User: How does a binder grip a surface crowded with acidic side chains, with a few hydrophobic residues and exposed backbone in between? That is the problem at this site on large ribosomal subunit protein uL24 from Methanobrevibacter.

The target is: MSKQPRKQRKALYNAPAHTRGKHLNVTLSKELRADIGKRSLPIRSGDTVRVLRGDFDGHEGKVIDVNYSSYKVTIEEVTLAKPDGTTTFLPVDPSNLMIIDADLDDDRRIKNKGDS

The starting nanobody is: QVQLQESGGGLVQPGGSLRLSCAASGRTLEYYRMGWFRQAPGKGREFVASINWSGIITDYTDSVKGRFTISRDNAKNTMYLQMNNLKPEDTATYYCARYVRFNAPNPVEGYAHWGQGTQVTVSS

Co-folded model of the target and the binder:
Amino acid sequence: MSKQPRKQRKALYNAPAHTRGKHLNVTLSKELRADIGKRSLPIRSGDTVRVLRGDFDGHEGKVIDVNYSSYKVTIEEVTLAKPDGTTTFLPVDPSNLMIIDADLDDDRRIKNKGDS
Amino acid sequence: QVQLQESGGGLVQPGGSLRLSCAASGRTLEYYRMGWFRQAPGKGREFVASINWSGIITDYTDSVKGRFTISRDNAKNTMYLQMNNLKPEDTATYYCARYVRFNAPNPVEGYAHWGQGTQVTVSS
Repeated sequence: MSKQPRKQRKALYNAPAHTRGKHLNVTLSKELRADIGKRSLPIRSGDTVRVLRGDFDGHEGKVIDVNYSSYKVTIEEVTLAKPDGTTTFLPVDPSNLMIIDADLDDDRRIKNKGDS
Repeated sequence: QVQLQESGGGLVQPGGSLRLSCAASGRTLEYYRMGWFRQAPGKGREFVASINWSGIITDYTDSVKGRFTISRDNAKNTMYLQMNNLKPEDTATYYCARYVRFNAPNPVEGYAHWGQGTQVTVSS
């Protein structure tokens, strides 16, 4: 028994994760923007991106996971070696990415204004 | 799901004209590049023309340049193909489709949601 009353988990700390889709919008390549009517799309797993900054600048790879709580994206082969010899995916900020290929077969990929 | 329906095909004499329509339902076309393809009996489906979301950027296969004009009316959710100076070699079933993949190895594989087609026959 040890918890101070102020260390009790107040409901404020357990607030539900917010939908932050506009903060996960990623700029489309020039070629994609010529073909479709958007300059950016919400990033999703399976998109192909180019990294624009950092140690992986210029790398192109498929998005593995999108973390809507931390606003980070993990990408194939964008990894960090740990001291114990294992590797882990390096979380990447969406502002450092550009979508170069997206699957548009899903009708809901581009939301229509007025869609319910 | 978007559903595409072609219309406007028919029988025409060489030198004649037809206007094909591709009407979409279920979803809007307004954000997407769209394309026309054709398939003659015993042959594969081949690219004819495409048009980007705004209608400004178009592309045509060489054999139809100067004779065919692709256009779109996003308010009516419809794409068109105006075919002038038709030749017997233009005889085919014409299909419309929505562009869905940017890195496809060939034009046909970059499109989906194909309509059922409309027949164009140019009799000599």

Expert: In principle, acids invite salt bridges, backbone offers hydrogen bonds and hydrophobic residues reward close packing, provided the geometry fits. All structures and outcomes here are computed from models of the complex, not measured. Numbering runs sequentially along each chain, not by an antibody scheme. Residues belong to the binder unless marked as the target's, and each mutant is compared with the reference, the best design so far.

User: R101 forms a salt bridge with target D103, and N103 hydrogen-bonds to target D101. Does swapping R to N at position 101 and N to H at position 103 weaken binding?

Expert: Yes, predicted binding falls sharply, and the model cannot place the mutant reliably. Losing a positive charge beside these acids may matter, but the swaps cannot be separated.

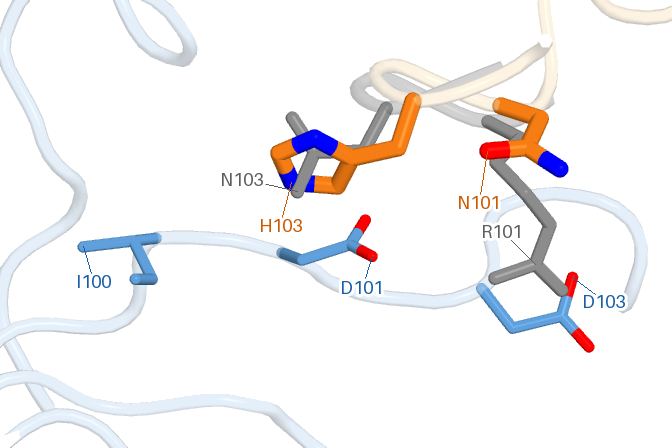
R to N at position 101 and N to H at position 103 near target D101 and D103, with old side chains gray, new ones orange and target residues blue. Here and below, any dashes link polar atoms that lie close in one sampled model; the text counts only contacts that most of the models share.

User: T28 rests against target N112, and N52 hydrogen-bonds to the backbone of target A34. Do T to S at position 28 and N to H at position 52 make a weaker binder?

Expert: Yes, a far weaker one in the prediction, with no dependable binding geometry. Histidine may fit poorly where asparagine meets the backbone, though either swap could contribute.

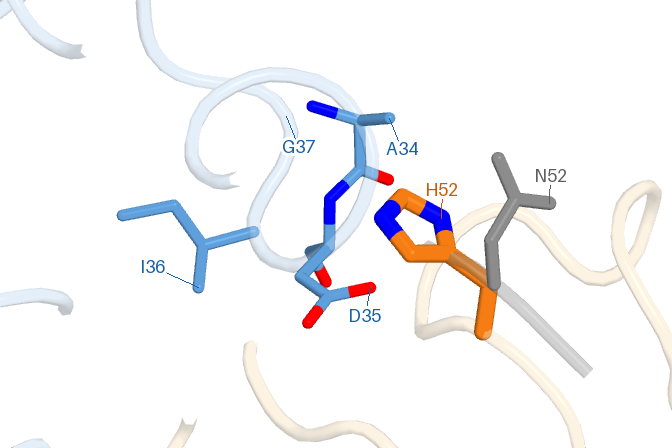
N to H at position 52 near target A34 and D35.

User: Y32 leans on target I110, while I57 only grazes target A34. Is the mutant with Y to W at position 32 and I to V at position 57 worse than the reference?

Expert: Yes, it is predicted to be much worse. Its placement is uncertain, so crowding by the larger ring is only a guess.

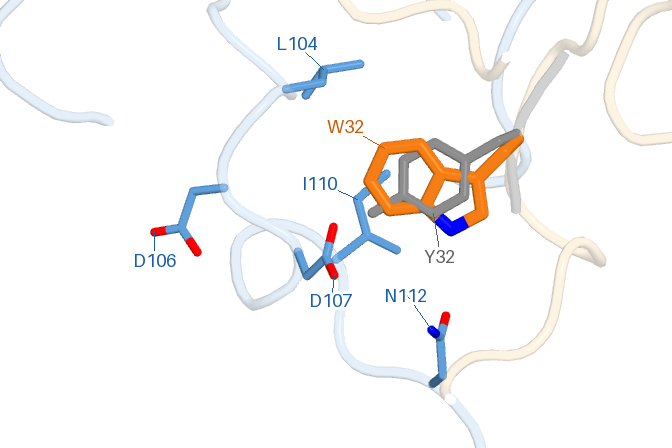
Y to W at position 32 near target L104 and I110.

User: R98 pairs with target D107 and bonds to the backbone of target L104. Is R to K at position 98, with Y to R at position 32 beside target I110, predicted to strengthen or weaken binding?

Expert: To weaken it greatly, with no trustworthy complex emerging. Extra positive charge apparently cannot make up for changing these side chains' shapes.

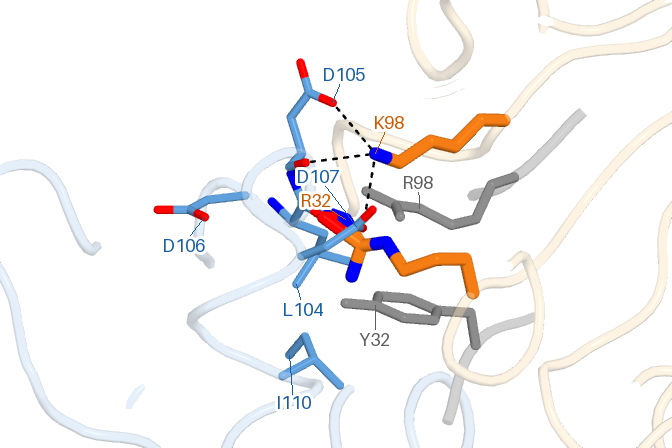
Y to R at position 32 and R to K at position 98 near target L104, D107 and I110.

User: W53 covers target D35, I36 and G37, hydrogen-bonding to their stretch of backbone. How does W to V at position 53 affect the thermodynamic favourability of binding?

Expert: Computed favourability drops steeply, and no clear binding mode remains. Valine is probably too small to replace the indole's broad contact.

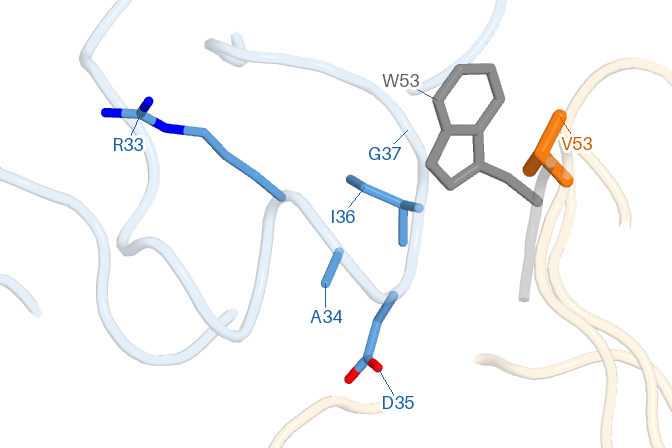
W to V at position 53 near target D35, I36 and G37.

User: Y99 lies against target D35. Does Y to R at position 99 help or hurt?

Expert: It helps predicted binding, and this mutant becomes the reference. R99 keeps the packing and adds a salt bridge to target D35. That likely outweighs losing W53's hydrogen bond to target I36 and R101's bridge to target D103.

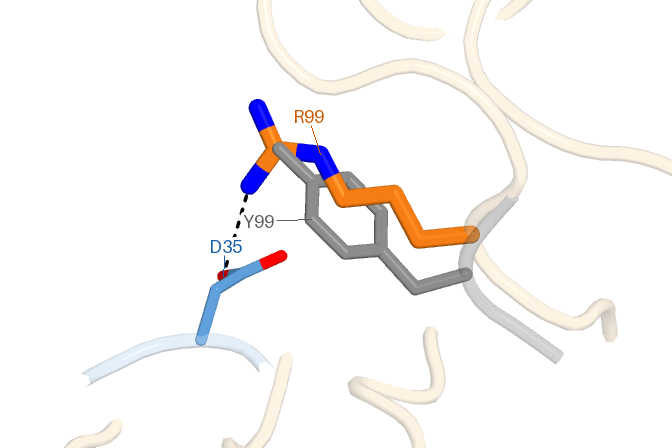
Y to R at position 99 beside target D35.

User: Y31 contacts target G37, K38, I110 and N112, and R98 holds target L104 and D107. Does swapping Y to G at position 31 and R to E at position 98 weaken binding?

Expert: Yes, it is predicted to. G31 only skims the surface, and E98 has no lasting target contact. Lost ring packing and an acid facing acids are both plausible causes.

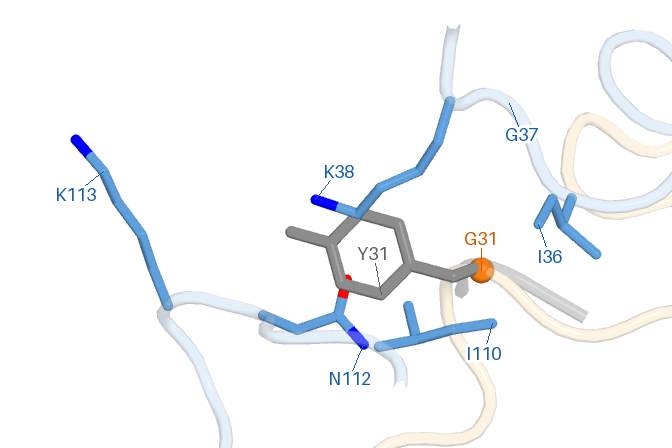
Y to G at position 31 near target K38, I110 and N112.

User: W53 still covers target D35 through G37, and F102 touches target E31, L32 and D35. Do W to I at position 53 and F to A at position 102 make a weaker binder?

Expert: Yes, much weaker by prediction, with no reliable docking. Removing both rings presumably strips away too much contact surface.

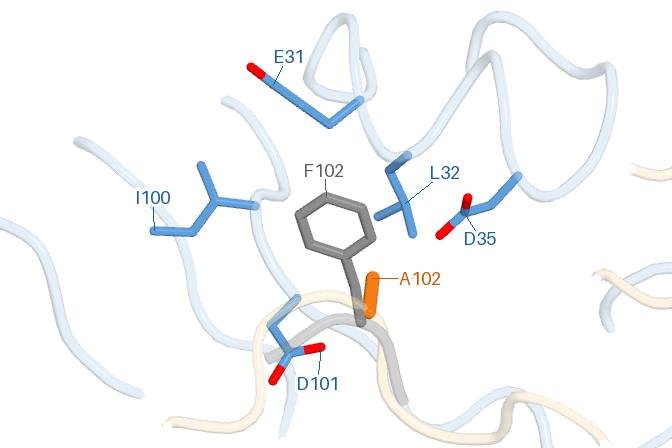
F to A at position 102 near target E31, L32 and D35.

User: T28 meets target N112. Is the mutant with only T to S at position 28 worse than the reference?

Expert: No, predicted binding is about equal, and the reference stays. S28 merely brushes target N112, so that packing seems dispensable. This points toward H52 as the trouble in the earlier pair.

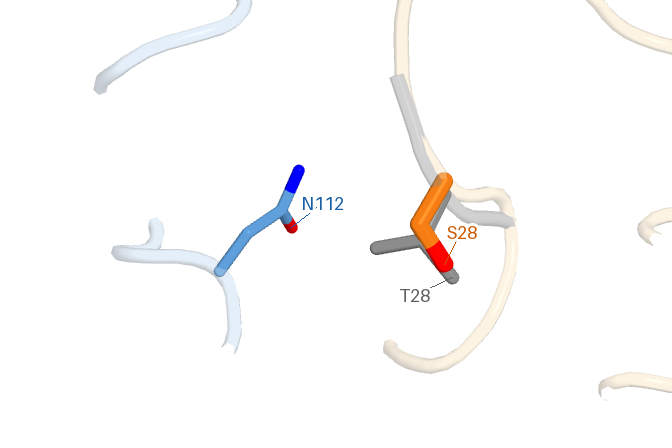
T to S at position 28 beside target N112.

User: Y31 lies over target K38 and I110, and R101 now bridges to target D101. Are Y to D at position 31 and R to P at position 101 predicted to strengthen or weaken binding?

Expert: To weaken it severely, leaving no credible arrangement. Both swaps make the binder more negative, which probably suits this acidic site poorly, and proline may distort CDR3.

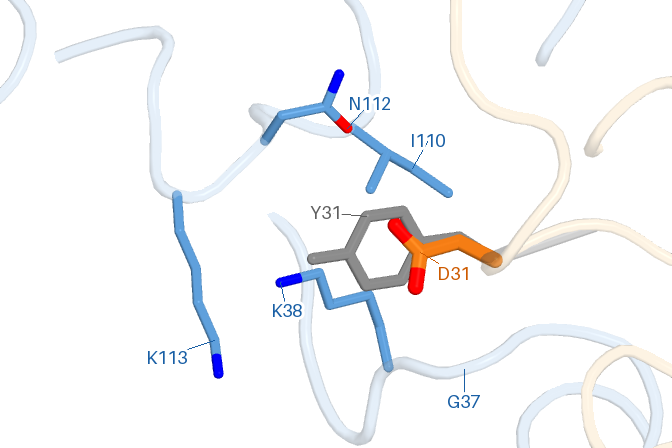
Y to D at position 31, overlaid on the reference's pose near target K38 and I110.

User: Y32 touches target L104 and I110, while A112 hardly reaches target D105. How do Y to L at position 32 and A to Q at position 112 affect the favourability of binding?

Expert: It goes far down in the model. L32 keeps target L104 but loses target I110, and Q112 stays peripheral. The missing ring may be responsible, although V2 and R27 also lose contacts.

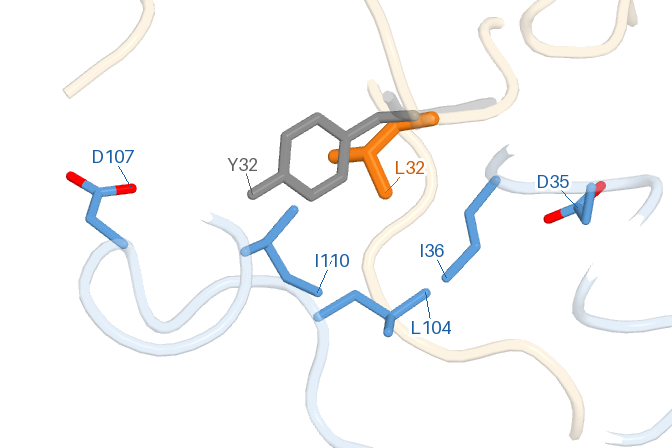
Y to L at position 32 near target L104 and I110.

User: T28 contacts target N112, and F102 sits against target E31, L32 and D35. Do T to S at position 28 and F to Y at position 102 help or hurt?

Expert: They help predicted binding, and both enter the reference. Y102 keeps the ring contacts and adds a hydrogen bond to target D35, while R99 gains a bridge to target E31. Since S28 alone changes little, tyrosine probably supplies the gain.

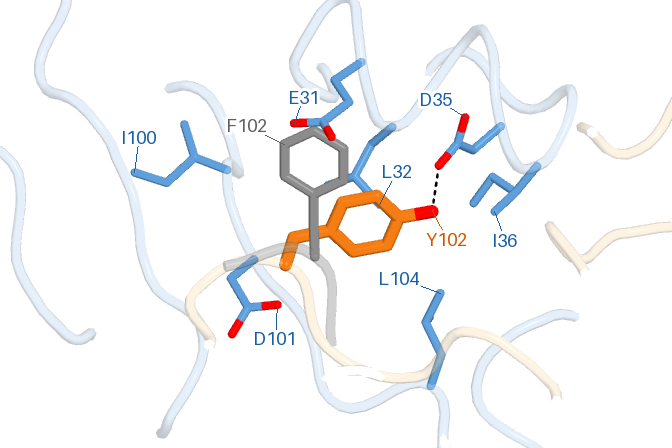
F to Y at position 102 near target E31, L32, D35 and D101.

User: Y32 rests on target I110, and R101 pairs with target D101 while touching target D103. Does swapping Y to V at position 32 and R to K at position 101 weaken binding?

Expert: Yes, the predicted loss is large. V32 and K101 make only glancing contacts, suggesting that the shorter side chains fall short of their partners.

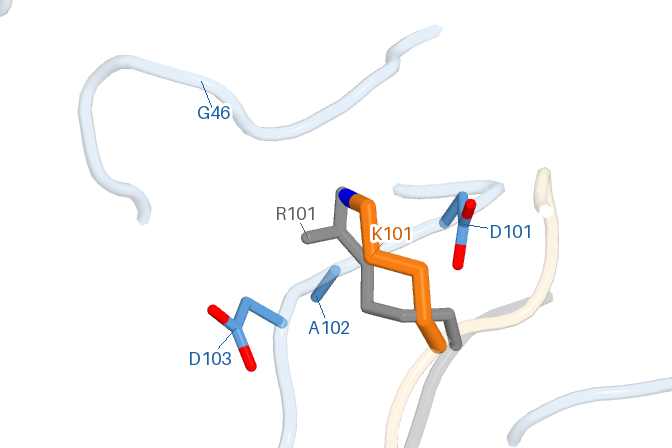
R to K at position 101 near target D101, A102 and D103.

User: Does R to K at position 101 alone, at that same contact with target D101 and D103, make a weaker binder?

Expert: Yes, weaker in the model. K101 keeps the salt bridge but loses the packing against target D103, so arginine's shape seems to matter beyond its charge. The milder drop suggests V32 adds harm in the previous mutant.

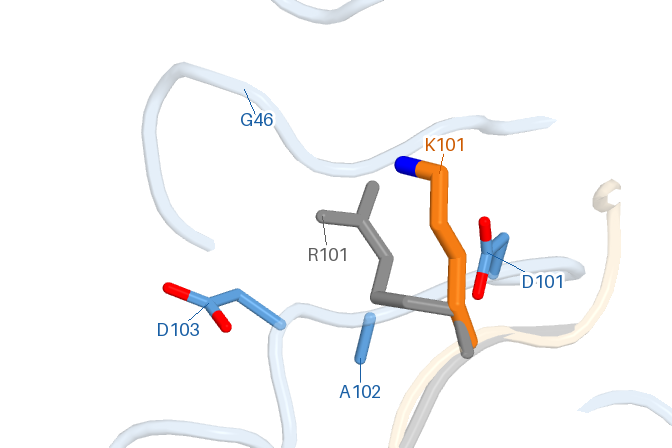
R to K at position 101 near target G46, D101 and D103.

User: Y31 contacts target K38, I110 and N112, and Y32 also meets target I110. Is the mutant with Y to N at position 31 and Y to P at position 32 worse than the reference?

Expert: Yes, it is predicted to be far worse. N31 bonds to the backbone of target I36 and P32 touches target L104, but neither covers target I110, and W53 loses its backbone bond to target D35. The new contacts evidently may not repay those losses.

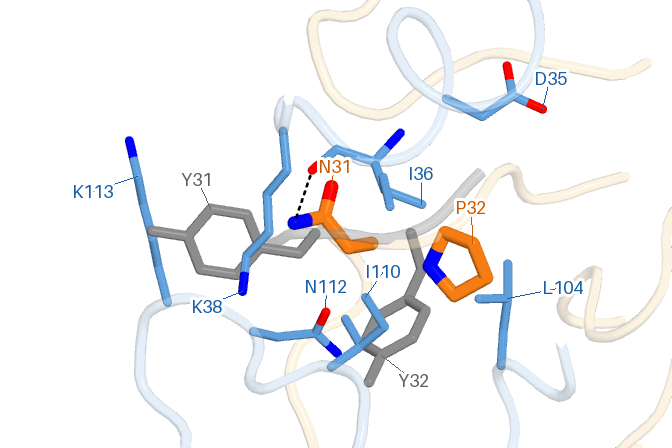
Y to N at position 31 and Y to P at position 32 near target I36, L104 and I110.

User: With Y31 on that same patch and R98 holding target L104 and D107, are Y to H at position 31 and R to P at position 98 predicted to strengthen or weaken binding?

Expert: To strengthen it, and both join the reference. H31 keeps packing against target K38 and I110 and bonds to the backbone of target I36. P98 has no stable target contact, but R27 now bridges to target D105 and Y32 bonds to the backbone of target L104. These rearrangements may compensate for the arginine, though neither swap can be credited alone.

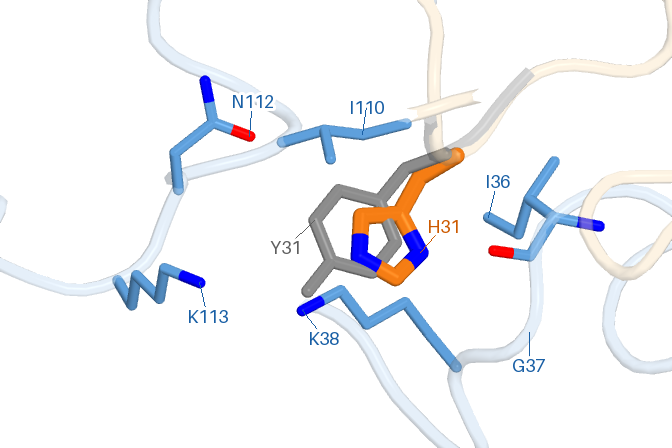
Y to H at position 31 near target I36, K38 and I110.

User: R33 packs against target D35 and forms a salt bridge with it. How does R to F at position 33 affect the favourability of binding?

Expert: It is predicted to go down, so R33 stays. F33 still touches target D35 but cannot pair with its charge, and R99 loses its bridge there too. The acid probably needs its positive partners.

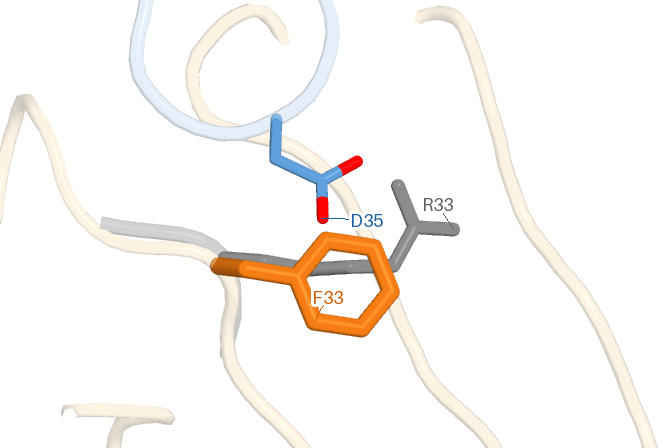
R to F at position 33 beside target D35.

User: Which design comes out best overall?

Expert: The one carrying S28, H31, P98, R99 and Y102. It is predicted to bind far better than the start, with a confidently modelled interface.

Its sequence is: QVQLQESGGGLVQPGGSLRLSCAASGRSLEHYRMGWFRQAPGKGREFVASINWSGIITDYTDSVKGRFTISRDNAKNTMYLQMNNLKPEDTATYYCAPRVRYNAPNPVEGYAHWGQGTQVTVSS

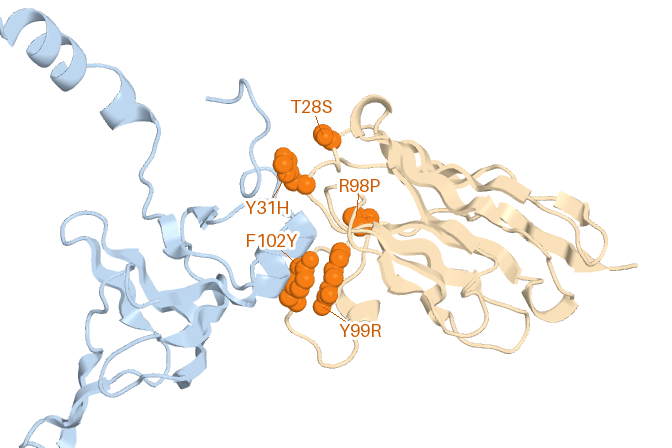
The whole final complex, with the target pale blue, the binder pale orange and the side chains that differ from the start as orange spheres.

User: What does this target want from a binder?

Expert: The predictions favor surrounding target D35 with arginines at positions 33 and 99, a hydrogen-bonding tyrosine at 102 and a broad tryptophan at 53. They prefer arginine over lysine at 101, against target D101 and D103. Near target I110 they favor rings: tyrosine at 32, and histidine at 31 when paired with proline at 98. N52 and V100 hold the target's backbone, although V100 is untested, and position 28 accepts serine or threonine.

They argue against shrinking the interface rings, removing target D35's charged partners or, on the evidence of paired swaps, adding acids. Positive charge appears useful where it reaches a target acid while preserving the packing around it.